Mutating an antibody Fv against a bacteriophage HNH endonuclease

The target is a bacteriophage HNH endonuclease, whose residues carry no prefix: MTTEEVIEAIKTNKKYKIYKSREFRTLRLQVLKTFHYECQRCKESNKITPAVLVHHVQKVTKHPELAFEEFYIDKNGIKQRNLIPLCKECHEAIHHRYGFRPNQTKSEQNFINEERW

The starting Fv has heavy (H:) and light (L:) chains, each numbered sequentially: VH: EVQLQESGPSLVKPSQTLSLTCSVTGDSVTSLEWSWIRKFPGNKLEYMGYIDKYGATYYHPSLKSRISITRDTSKNQYYLQLNSVTTEDTATYYCARNGFEYWGQGTSVTVSS VL: DIVLTQSPATLSVTPGDSVSLSCRASQSVRNYLHWYQQKSHESPRLLIKYASQSVSGIPSRFSGSGSGTDFTLSINSVETEDFGMYFCQQDRGRNYTFGGGTKLEIK

Predicted complex (target, then binder):
């Protein structure tokens, strides 16, 4: 998907197209394999927890050009990881436990791997 | 100030394993990406691979079967192992940190009988 | 792999000349393209980061431009200390690559 197609998907409340795309599914699998399917936030606390999703550090809604980028450049010019394997609990903790937005459709709510916020 | 220094043998026989150490001061080997690069005779640079702050490693596809990059956080060092070397592995080897603003001085390695 | 093709392979110039060095990527690297200088018996030195961003301590006569697949390093009024090898390098994604280099030499 191009950046323009990503923007259109966001504008039309069809973000699921991003996460269902072959491009993202391929990238997700590559990232999960690299980290042995382990939640990286739990690993920092010396816990081994299966990762069930890949989190966008740079929100897709704010940075649609980074939707399919494994890395990004931070404000200090340092290359950082954009896609991080997480368990559901750690992902919700990052997003302050919002699992639902009032204006979202049920199809958007059903995408566990979808970045929220 | 961040400083990097390569160490290891200057001569290795064909079929042996080349082992190099990068000693880091002024930063942690877990802070960013830490790389190995080599320069061949004829002034060609090859990016060999790196270890990221999470401990994941990334290798040039042509080297994947022979290369290993590891680190020791207690010594603040990271390492290159290159198996089954040939004369084509003769090069100057550099360690470097992300952004390539910090490079070691380089260490010359000759693979010869 | 993203292949970086540098041209020309060699530039012979007189000090005071202005020059442009080309780097072309086989696929888009966006702005993840960096320029290095390497003189004999020295480690590479970063000149330009992210296509066009200046680096502290690098003379202003060095500048970079381009995005995507086509990039240029410009040296305005070459000085005698500028002779040596010049490399482009990309770090988009996981597989970082260098270009083949351009040798800048005195005419």
């Amino acid at each position: 998907m191009t950046t323009e197609e990503v923007i259109e998907a966001i504008k039309t409340n069809k973000k699921y197209k991003i996460y269902k795309s072959r491009e993202f599914r391929t990238l997700r699998l590559q990232v999960l394999k690299t980290f042995h399917y382990e939640c990286q936030r739990c690993k920092e606390s010396n816990k081994i927890t299966p990762a069930v999703l890949v989190h966008h550090v740079q929100k897709v809604t704010k940075h649609p050009e980074l939707a399919f980028e494994e890395f990004y450049i931070d404000k200090n010019g340092i290359k950082q990881r954009n896609l991080i394997p997480l368990c559901k609990e750690c992902h919700e903790a990052i997003h302050h436990r919002y699992g639902f937005r009032p204006n979202q459709t049920k199809s958007e709510q059903n995408f566990i791997n979808e970045e929220r916020w | 100030e961040v400083q990097l220094q390569e160490s290891g043998p200057s001569l290795v026989k064909p079929s042996q394993t080349l082992s190099l150490t990068c000693s880091v001061t002024g930063d942690s080997v877990t802070s960013l990406e830490w790389s190995w690069i080599r320069k061949f005779p004829g002034n060609k640079l090859e990016y060999m691979g790196y270890i990221d702050k999470y401990g994941a490693t990334y290798y040039h596809p042509s080297l994947k079967s022979r290369i290993s990059i590891t680190r020791d956080t207690s010594k603040n060092q990271y390492y290159l192992q290159l198996n089954s070397v040939t004369t084509e592995d003769t090069a100057t080897y550099y360690c470097a940190r992300n952004g390539f603003e910090y490079w070691g001085q380089g260490t010359s390695v000759t693979v010869s009988s | 792999d993203i292949v970086l093709t540098q041209s020309p392979a060699t530039l012979s110039v007189t000090p005071g000349d202005s020059v442009s060095l080309s780097c072309r990527a086989s696929q888009s690297v966006r702005n993840y393209l960096h320029w290095y200088q390497q003189k004999s018996h020295e480690s590479p030195r970063l000149l330009i980061k992210y296509a066009s961003q200046s680096v502290s301590g690098i003379p202003s006569r060095f500048s970079g431009s381009g995005s995507g697949t086509d990039f240029t390093l410009s040296i305005n009024s070459v000085e005698t200390e500028d002779f040596g090898m010049y490399f482009c390098q990309q770090d988009r994604g996981r597989n970082y690559t260098f270009g083949g280099g351009t040798k800048l030499e005195i005419k």

All structures and outcomes here are computed predictions, with no experimental confirmation.

Trial 1. L:R30 forms a salt bridge with target E69, while L:Y50 rests against I73 and G77 and hydrogen-bonds to the G77 backbone. Do L:R30K and L:Y50L make the Fv bind better? Result: Yes, predicted binding goes up, and this design becomes the current lead. Lysine keeps the salt bridge, and leucine keeps only I73. Elsewhere, H:Y54 gains contact with I84 and L:Y32 with K79. A smaller residue at L:50 may let the surfaces settle closer, though neither mutation is tested alone.

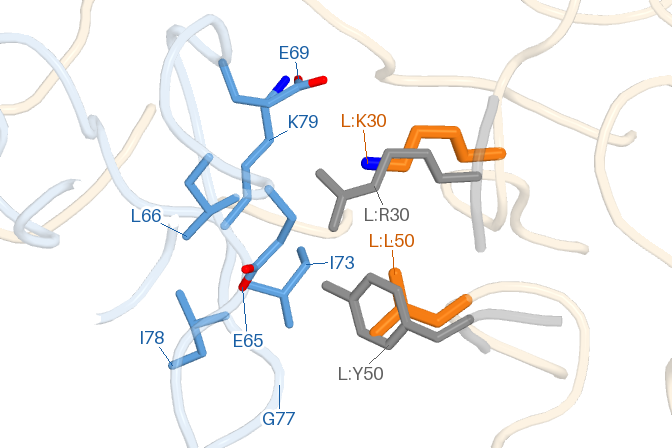
L:Y50L and L:R30K near target E69, I73 and G77, with old side chains in gray, new ones in orange and target residues in blue. Dashes in these pictures mark polar contacts in a single prediction; the description keeps to bonds found in a majority of the models.

Trial 2. L:S54, in CDR-L2, has no stable contact with the target. Would L:S54L make binding worse or better? Result: Neither, as modelled, so the current lead stays. Leucine does not engage the target either, which probably leaves its added hydrophobic surface unused.

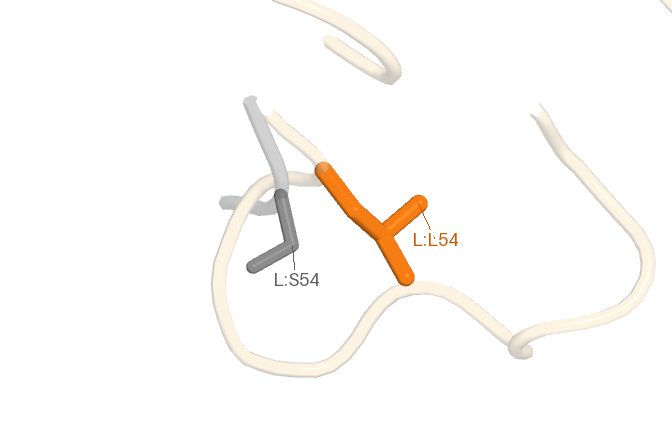
L:S54L, with no target residue near enough to draw.

Trial 3. H:L32 grazes target I78, and the backbone of L:G93 hydrogen-bonds to K79. Do H:L32F and L:G93R leave affinity intact? Result: No, predicted affinity drops sharply, and the pair is set aside. The Fv can no longer be placed reliably, so there are no new contacts to inspect. A bulky cation could crowd and repel K79, but the phenylalanine may also contribute.

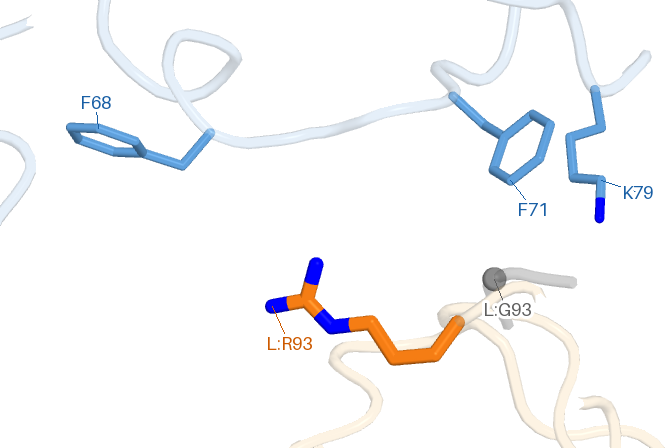
L:G93R with target F68, F71 and K79.

Trial 4. H:N98, in CDR-H3, only brushes target I78 and K79. Does H:N98Q improve binding? Result: Yes, computed binding improves, and the mutation joins the current lead. Glutamine hydrogen-bonds to the K79 backbone. Its extra methylene probably brings the same amide group within reach of the target strand.

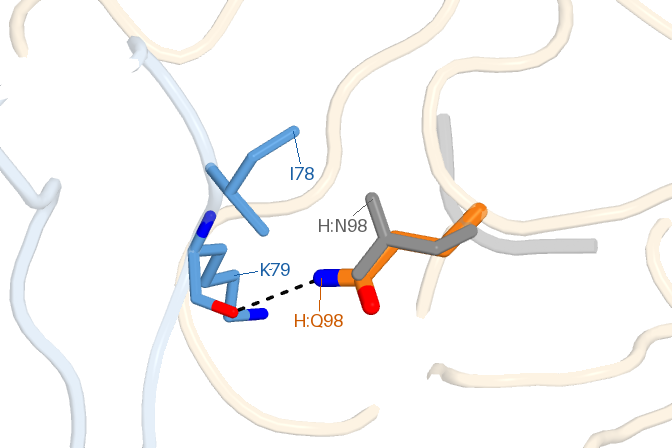
H:N98Q with target I78 and K79.

Trial 5. H:A56 lies against target F35 and L:L50 against I73, while H:F100 and L:N95 make no lasting contact. Would H:A56P, H:F100S, L:L50V and L:N95S together make binding worse or better? Result: Better, by prediction, and all four enter the current lead. Proline covers T34 and F35 on a target helix, valine meets I73 and G77, and neither serine engages. H:D52 gains a salt bridge to R81, while L:Y32 and L:K49 hydrogen-bond to the backbones of F71 and N76, respectively. Compact side chains may allow a closer fit, but no single mutation can take the credit.

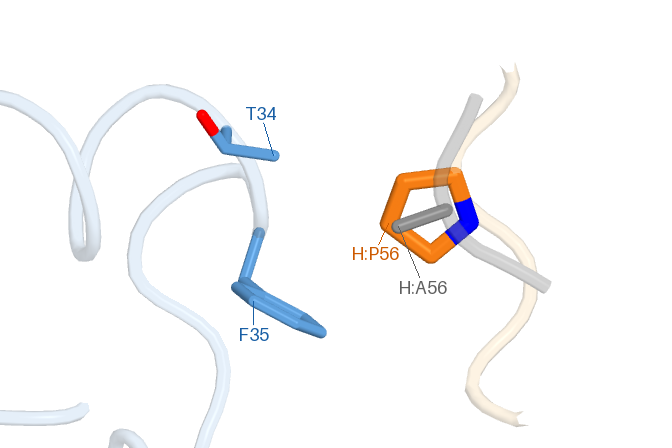
H:A56P with target T34 and F35.

Trial 6. H:Y54 contacts target F35, R81 and I84, H:Y58 contacts T34, and H:E33 has no steady partner. L:Y32 lies against I73 and K79 and hydrogen-bonds to the F71 backbone. Does affinity survive H:E33D, H:Y54N, H:Y58D and L:Y32F unchanged? Result: No, modelled affinity drops, and none is kept. Neither aspartate engages, and H:N54 only skims F35, Q40 and K43. L:F32 packs against F71, Y72, I73 and K79 but lacks the hydrogen bond. Lost heavy-chain aromatic packing and the missing hydroxyl are both plausible causes.

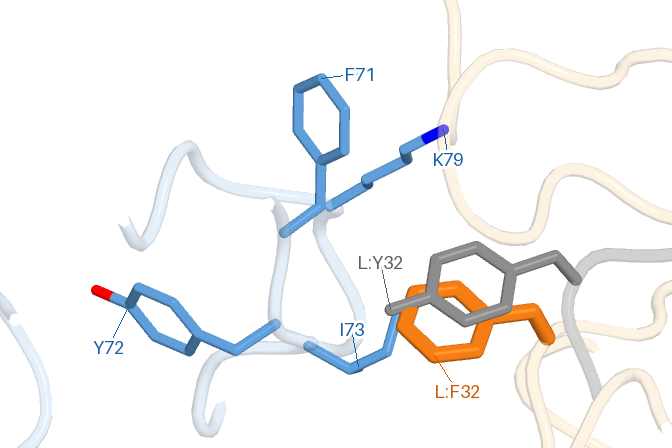
L:Y32F with target F71, Y72, I73 and K79.

Trial 7. H:L32 brushes target I78 and Q80, H:P56 covers T34 and F35, and L:V50 meets I73 and G77. L:R94 lies against T34 and F71, hydrogen-bonds to T34 and pairs with E70. Do H:L32F, H:P56L, L:V50Y and L:R94N strengthen binding? Result: No, predicted binding is far worse, and the current lead stands. The first three new residues all find packing partners, but L:N94 retains only F71. The links from H:D52 to R81 and from L:K49 to N76 also disappear. Losing the arginine's charge and reach is a likely cost, though it is not isolated here.

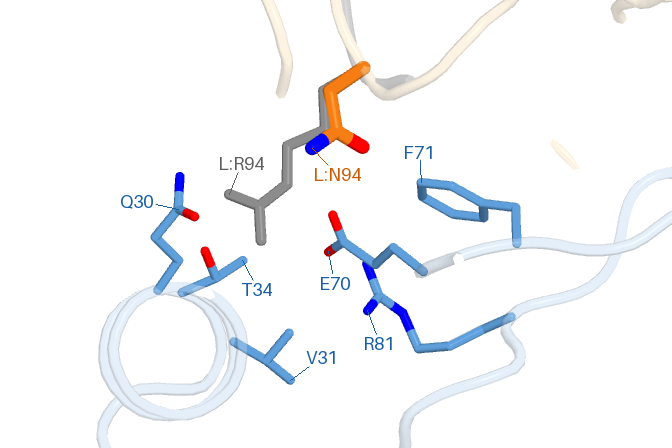
L:R94N with target T34, E70, F71 and R81.

Trial 8. H:Y54, in CDR-H2, sits against target F35, R81 and I84. Would removing its hydroxyl through H:Y54F hurt or help? Result: Neither, as computed binding stays about the same, and tyrosine remains. Phenylalanine keeps the same partners, suggesting that the ring does the work.

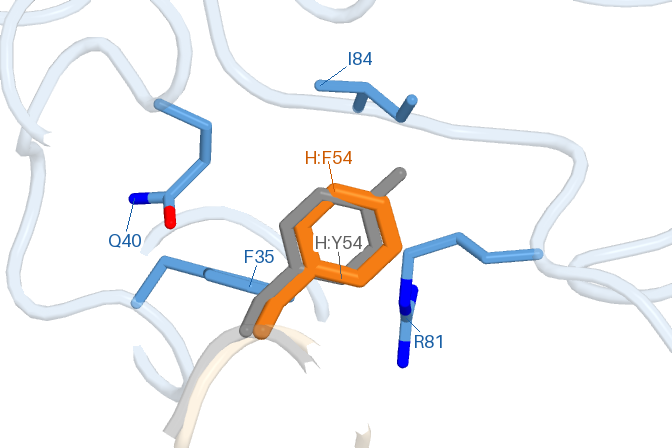
H:Y54F with target F35, Q40, R81 and I84.

Trial 9. L:Y32, in CDR-L1, touches target I73 and K79 and hydrogen-bonds to the F71 backbone. Does L:Y32M leave affinity intact? Result: No, predicted affinity falls, and the mutation is dropped. Methionine holds only I73, although L:Y96 picks up packing against K79. A flexible thioether apparently cannot replace a flat ring tipped with a hydrogen-bond donor.

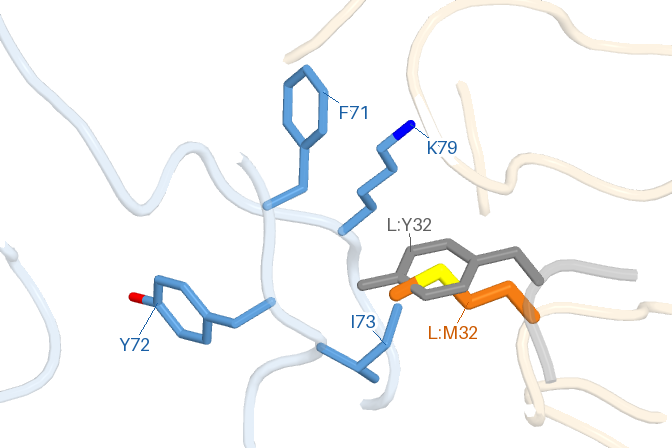
L:Y32M with target F71, Y72, I73 and K79.

Trial 10. L:A51, in CDR-L2, has no steady target partner. Does L:A51V make the Fv bind better? Result: No, modelled binding stays about the same, and alanine is retained. Valine finds no partner either, so being next to the contact residue L:V50 seems insufficient.

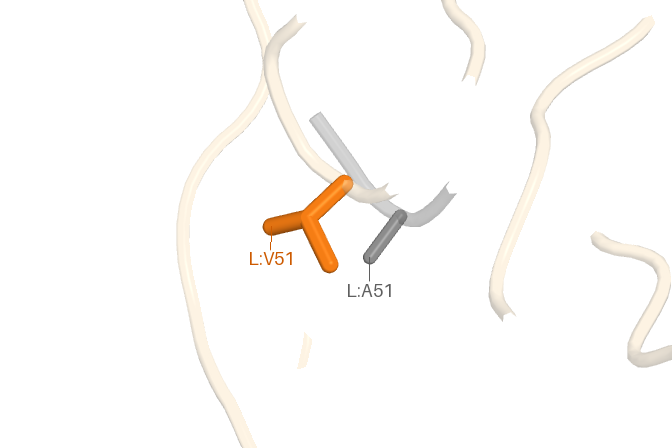
L:A51V, with no target residue within drawing range.

Trial 11. H:Y54 rests on target F35, R81 and I84, and the L:D91 backbone hydrogen-bonds to K79. Would H:Y54I with L:D91W make binding worse or better? Result: Far worse in the prediction, so both are discarded. Isoleucine keeps only F35, and tryptophan trades the hydrogen bond for packing against I73 and K79. H:E33 gains a salt bridge to K79, but L:Y32 loses its hold on F71 and K79. The indole may displace that tyrosine, while isoleucine probably covers too little surface.

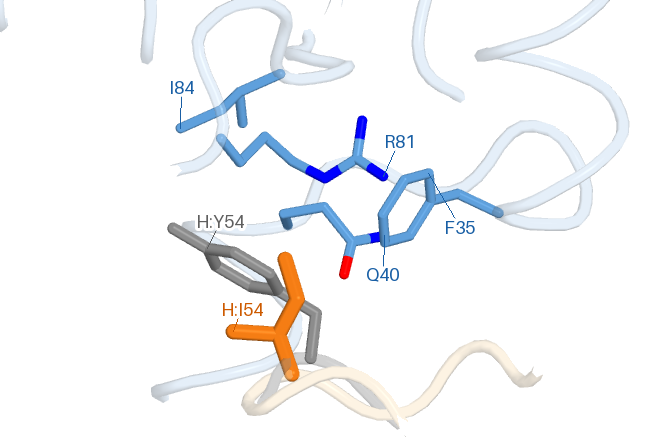
H:Y54I with target F35, Q40, R81 and I84.

Trial 12. H:P56 contacts target T34 and F35, L:Y32 holds F71, I73 and K79, L:V50 meets I73 and G77, and the L:G93 backbone bonds to K79. Do H:P56L, L:Y32N, L:V50W and L:G93D preserve affinity? Result: No, expected affinity falls steeply, and the current lead is unchanged. No dependable arrangement of the complex emerges, so contacts cannot explain the loss. Trial 3 also replaces L:G93 and ends this way, hinting that the glycine matters.

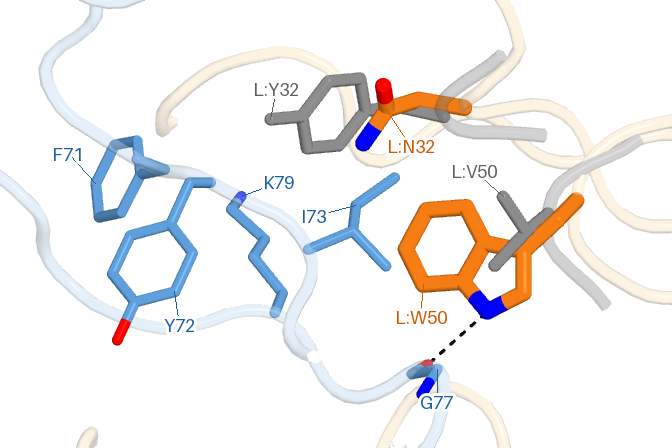
L:V50W and L:Y32N with target F71, I73, G77 and K79.

Trial 13. L:L33, in CDR-L1, makes no lasting target contact. Does L:L33F improve binding? Result: No, predicted binding hardly moves, and leucine stays. Phenylalanine is also out of contact, probably because this side chain faces into the antibody.

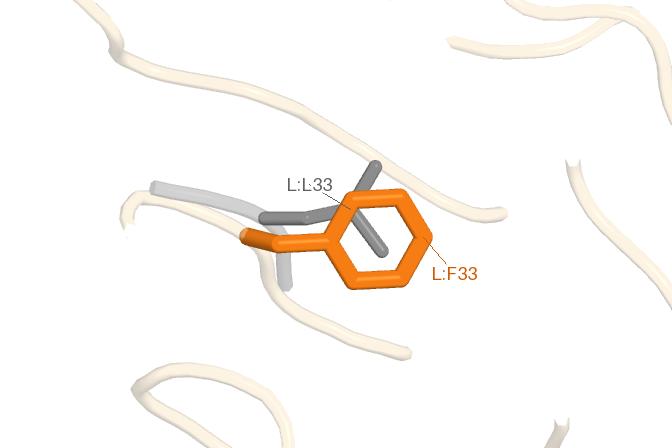
L:L33F, with no target residue close enough to show.

Trial 14. H:P56, in CDR-H2, lies against target T34 and F35. Would H:P56T weaken or strengthen binding? Result: Neither, by computation, and the current lead keeps proline. Threonine only grazes those residues, and the salt bridge from H:D52 to R81 is lost. The contacts do not explain the steady outcome, which suggests that neither interaction is essential.

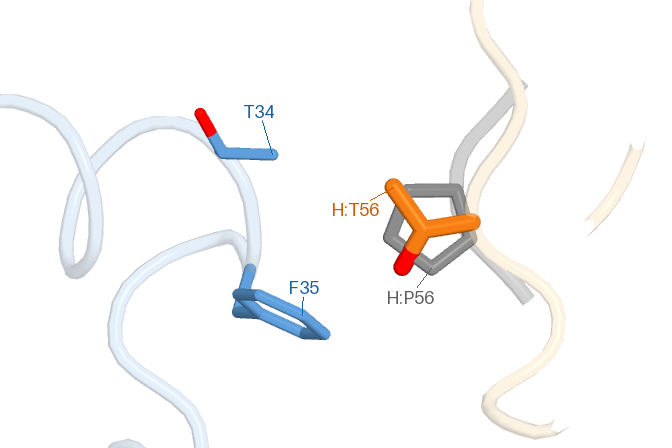
H:P56T with target T34 and F35.

Trial 15. L:K30, in CDR-L1, forms a salt bridge with E69 on a target loop. Does L:K30Y leave affinity intact? Result: No, modelled affinity drops, so lysine remains. Tyrosine hydrogen-bonds to E69, but a neutral hydroxyl is probably a poorer partner for the carboxylate here than a positive charge.

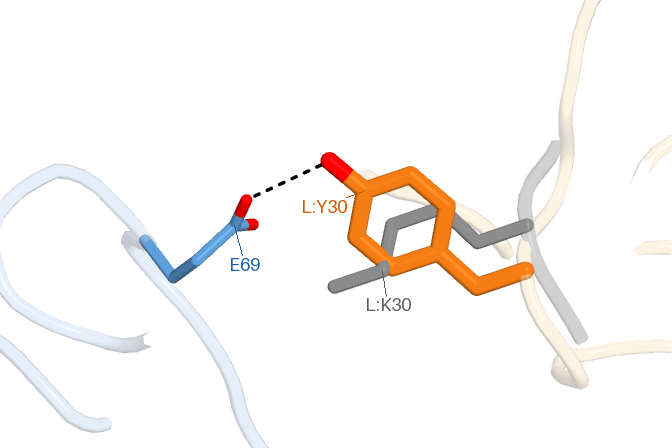
L:K30Y with target E69.

Trial 16. L:R92, in CDR-L3, also pairs with target E69, while L:L33 has no steady contact. Do L:L33F and L:R92Y make the Fv bind better? Result: No, predicted binding is about the same, and neither is adopted. L:Y92 hydrogen-bonds to E69, and L:F33 stays out of contact. Since L:L33F alone is neutral, charge appears to matter less at L:92 than at L:30.

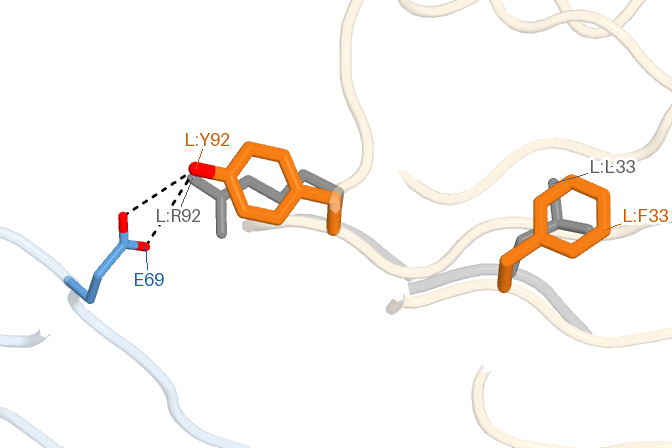
L:R92Y and L:L33F with target E69.

Trial 17. H:Y58 leans on target T34, and the framework residue L:K49 hydrogen-bonds to the N76 backbone. Would H:Y58W and L:K49E make binding worse or better? Result: Worse, as predicted by the calculation, and both are left out. Neither new residue holds a target contact. L:V50 loses G77, and L:R94 shifts its packing from T34 to E70. Glutamate cannot donate lysine's hydrogen bond, and tryptophan may fit poorly beside the helix, so either could be responsible.

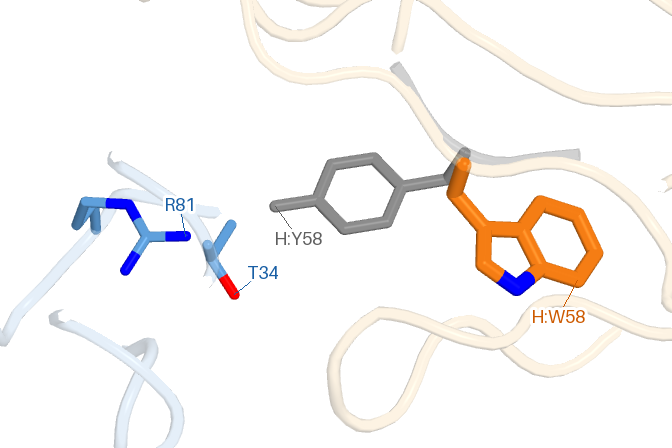
H:Y58W with target T34 and R81.

The best design is the lead from trial 5, which differs from the start by H:A56P, H:N98Q, H:F100S, L:R30K, L:Y50V and L:N95S. Its interface is modelled with confidence, and its predicted binding is far better than that of the starting Fv.

Its sequence is: VH: EVQLQESGPSLVKPSQTLSLTCSVTGDSVTSLEWSWIRKFPGNKLEYMGYIDKYGPTYYHPSLKSRISITRDTSKNQYYLQLNSVTTEDTATYYCARQGSEYWGQGTSVTVSS VL: DIVLTQSPATLSVTPGDSVSLSCRASQSVKNYLHWYQQKSHESPRLLIKVASQSVSGIPSRFSGSGSGTDFTLSINSVETEDFGMYFCQQDRGRSYTFGGGTKLEIK

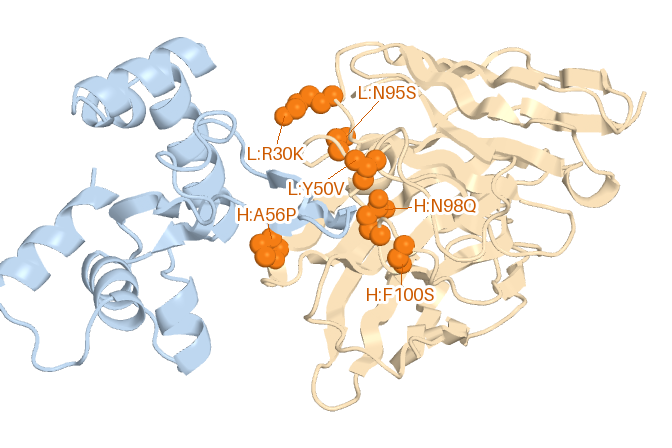
The whole final complex, with the target in pale blue, the binder in pale orange and side chains that differ from the start as orange spheres.

What, then, does this target want? Along its strands, the predictions favor tyrosine at L:32 to cover I73 and K79 and bond to the F71 backbone, with a compact hydrophobic residue at L:50. They favor keeping K79 hydrogen-bonded to L:Y96 and the backbones of L:D91 and L:G93. Glutamine is preferred to asparagine at H:98, although its bond to K79 is not among the final model's contacts.

Facing the acidic E69 and E70, the predictions favor a positive charge at L:30 and probably arginine at L:94, while L:92 tolerates tyrosine. Around T34, F35 and I84, they favor an aromatic ring at H:54, proline or threonine at H:56, and probably tyrosine at H:58.

The clearest changes to avoid are methionine at L:32 and tyrosine at L:30. Replacing L:G93, enlarging L:D91 or L:V50, shrinking H:Y54 and reversing the charge of L:K49 also look risky, though each lowers predicted binding only as part of a combination tested here. Single mutations to larger hydrophobic residues outside the contact surface bring no predicted gain.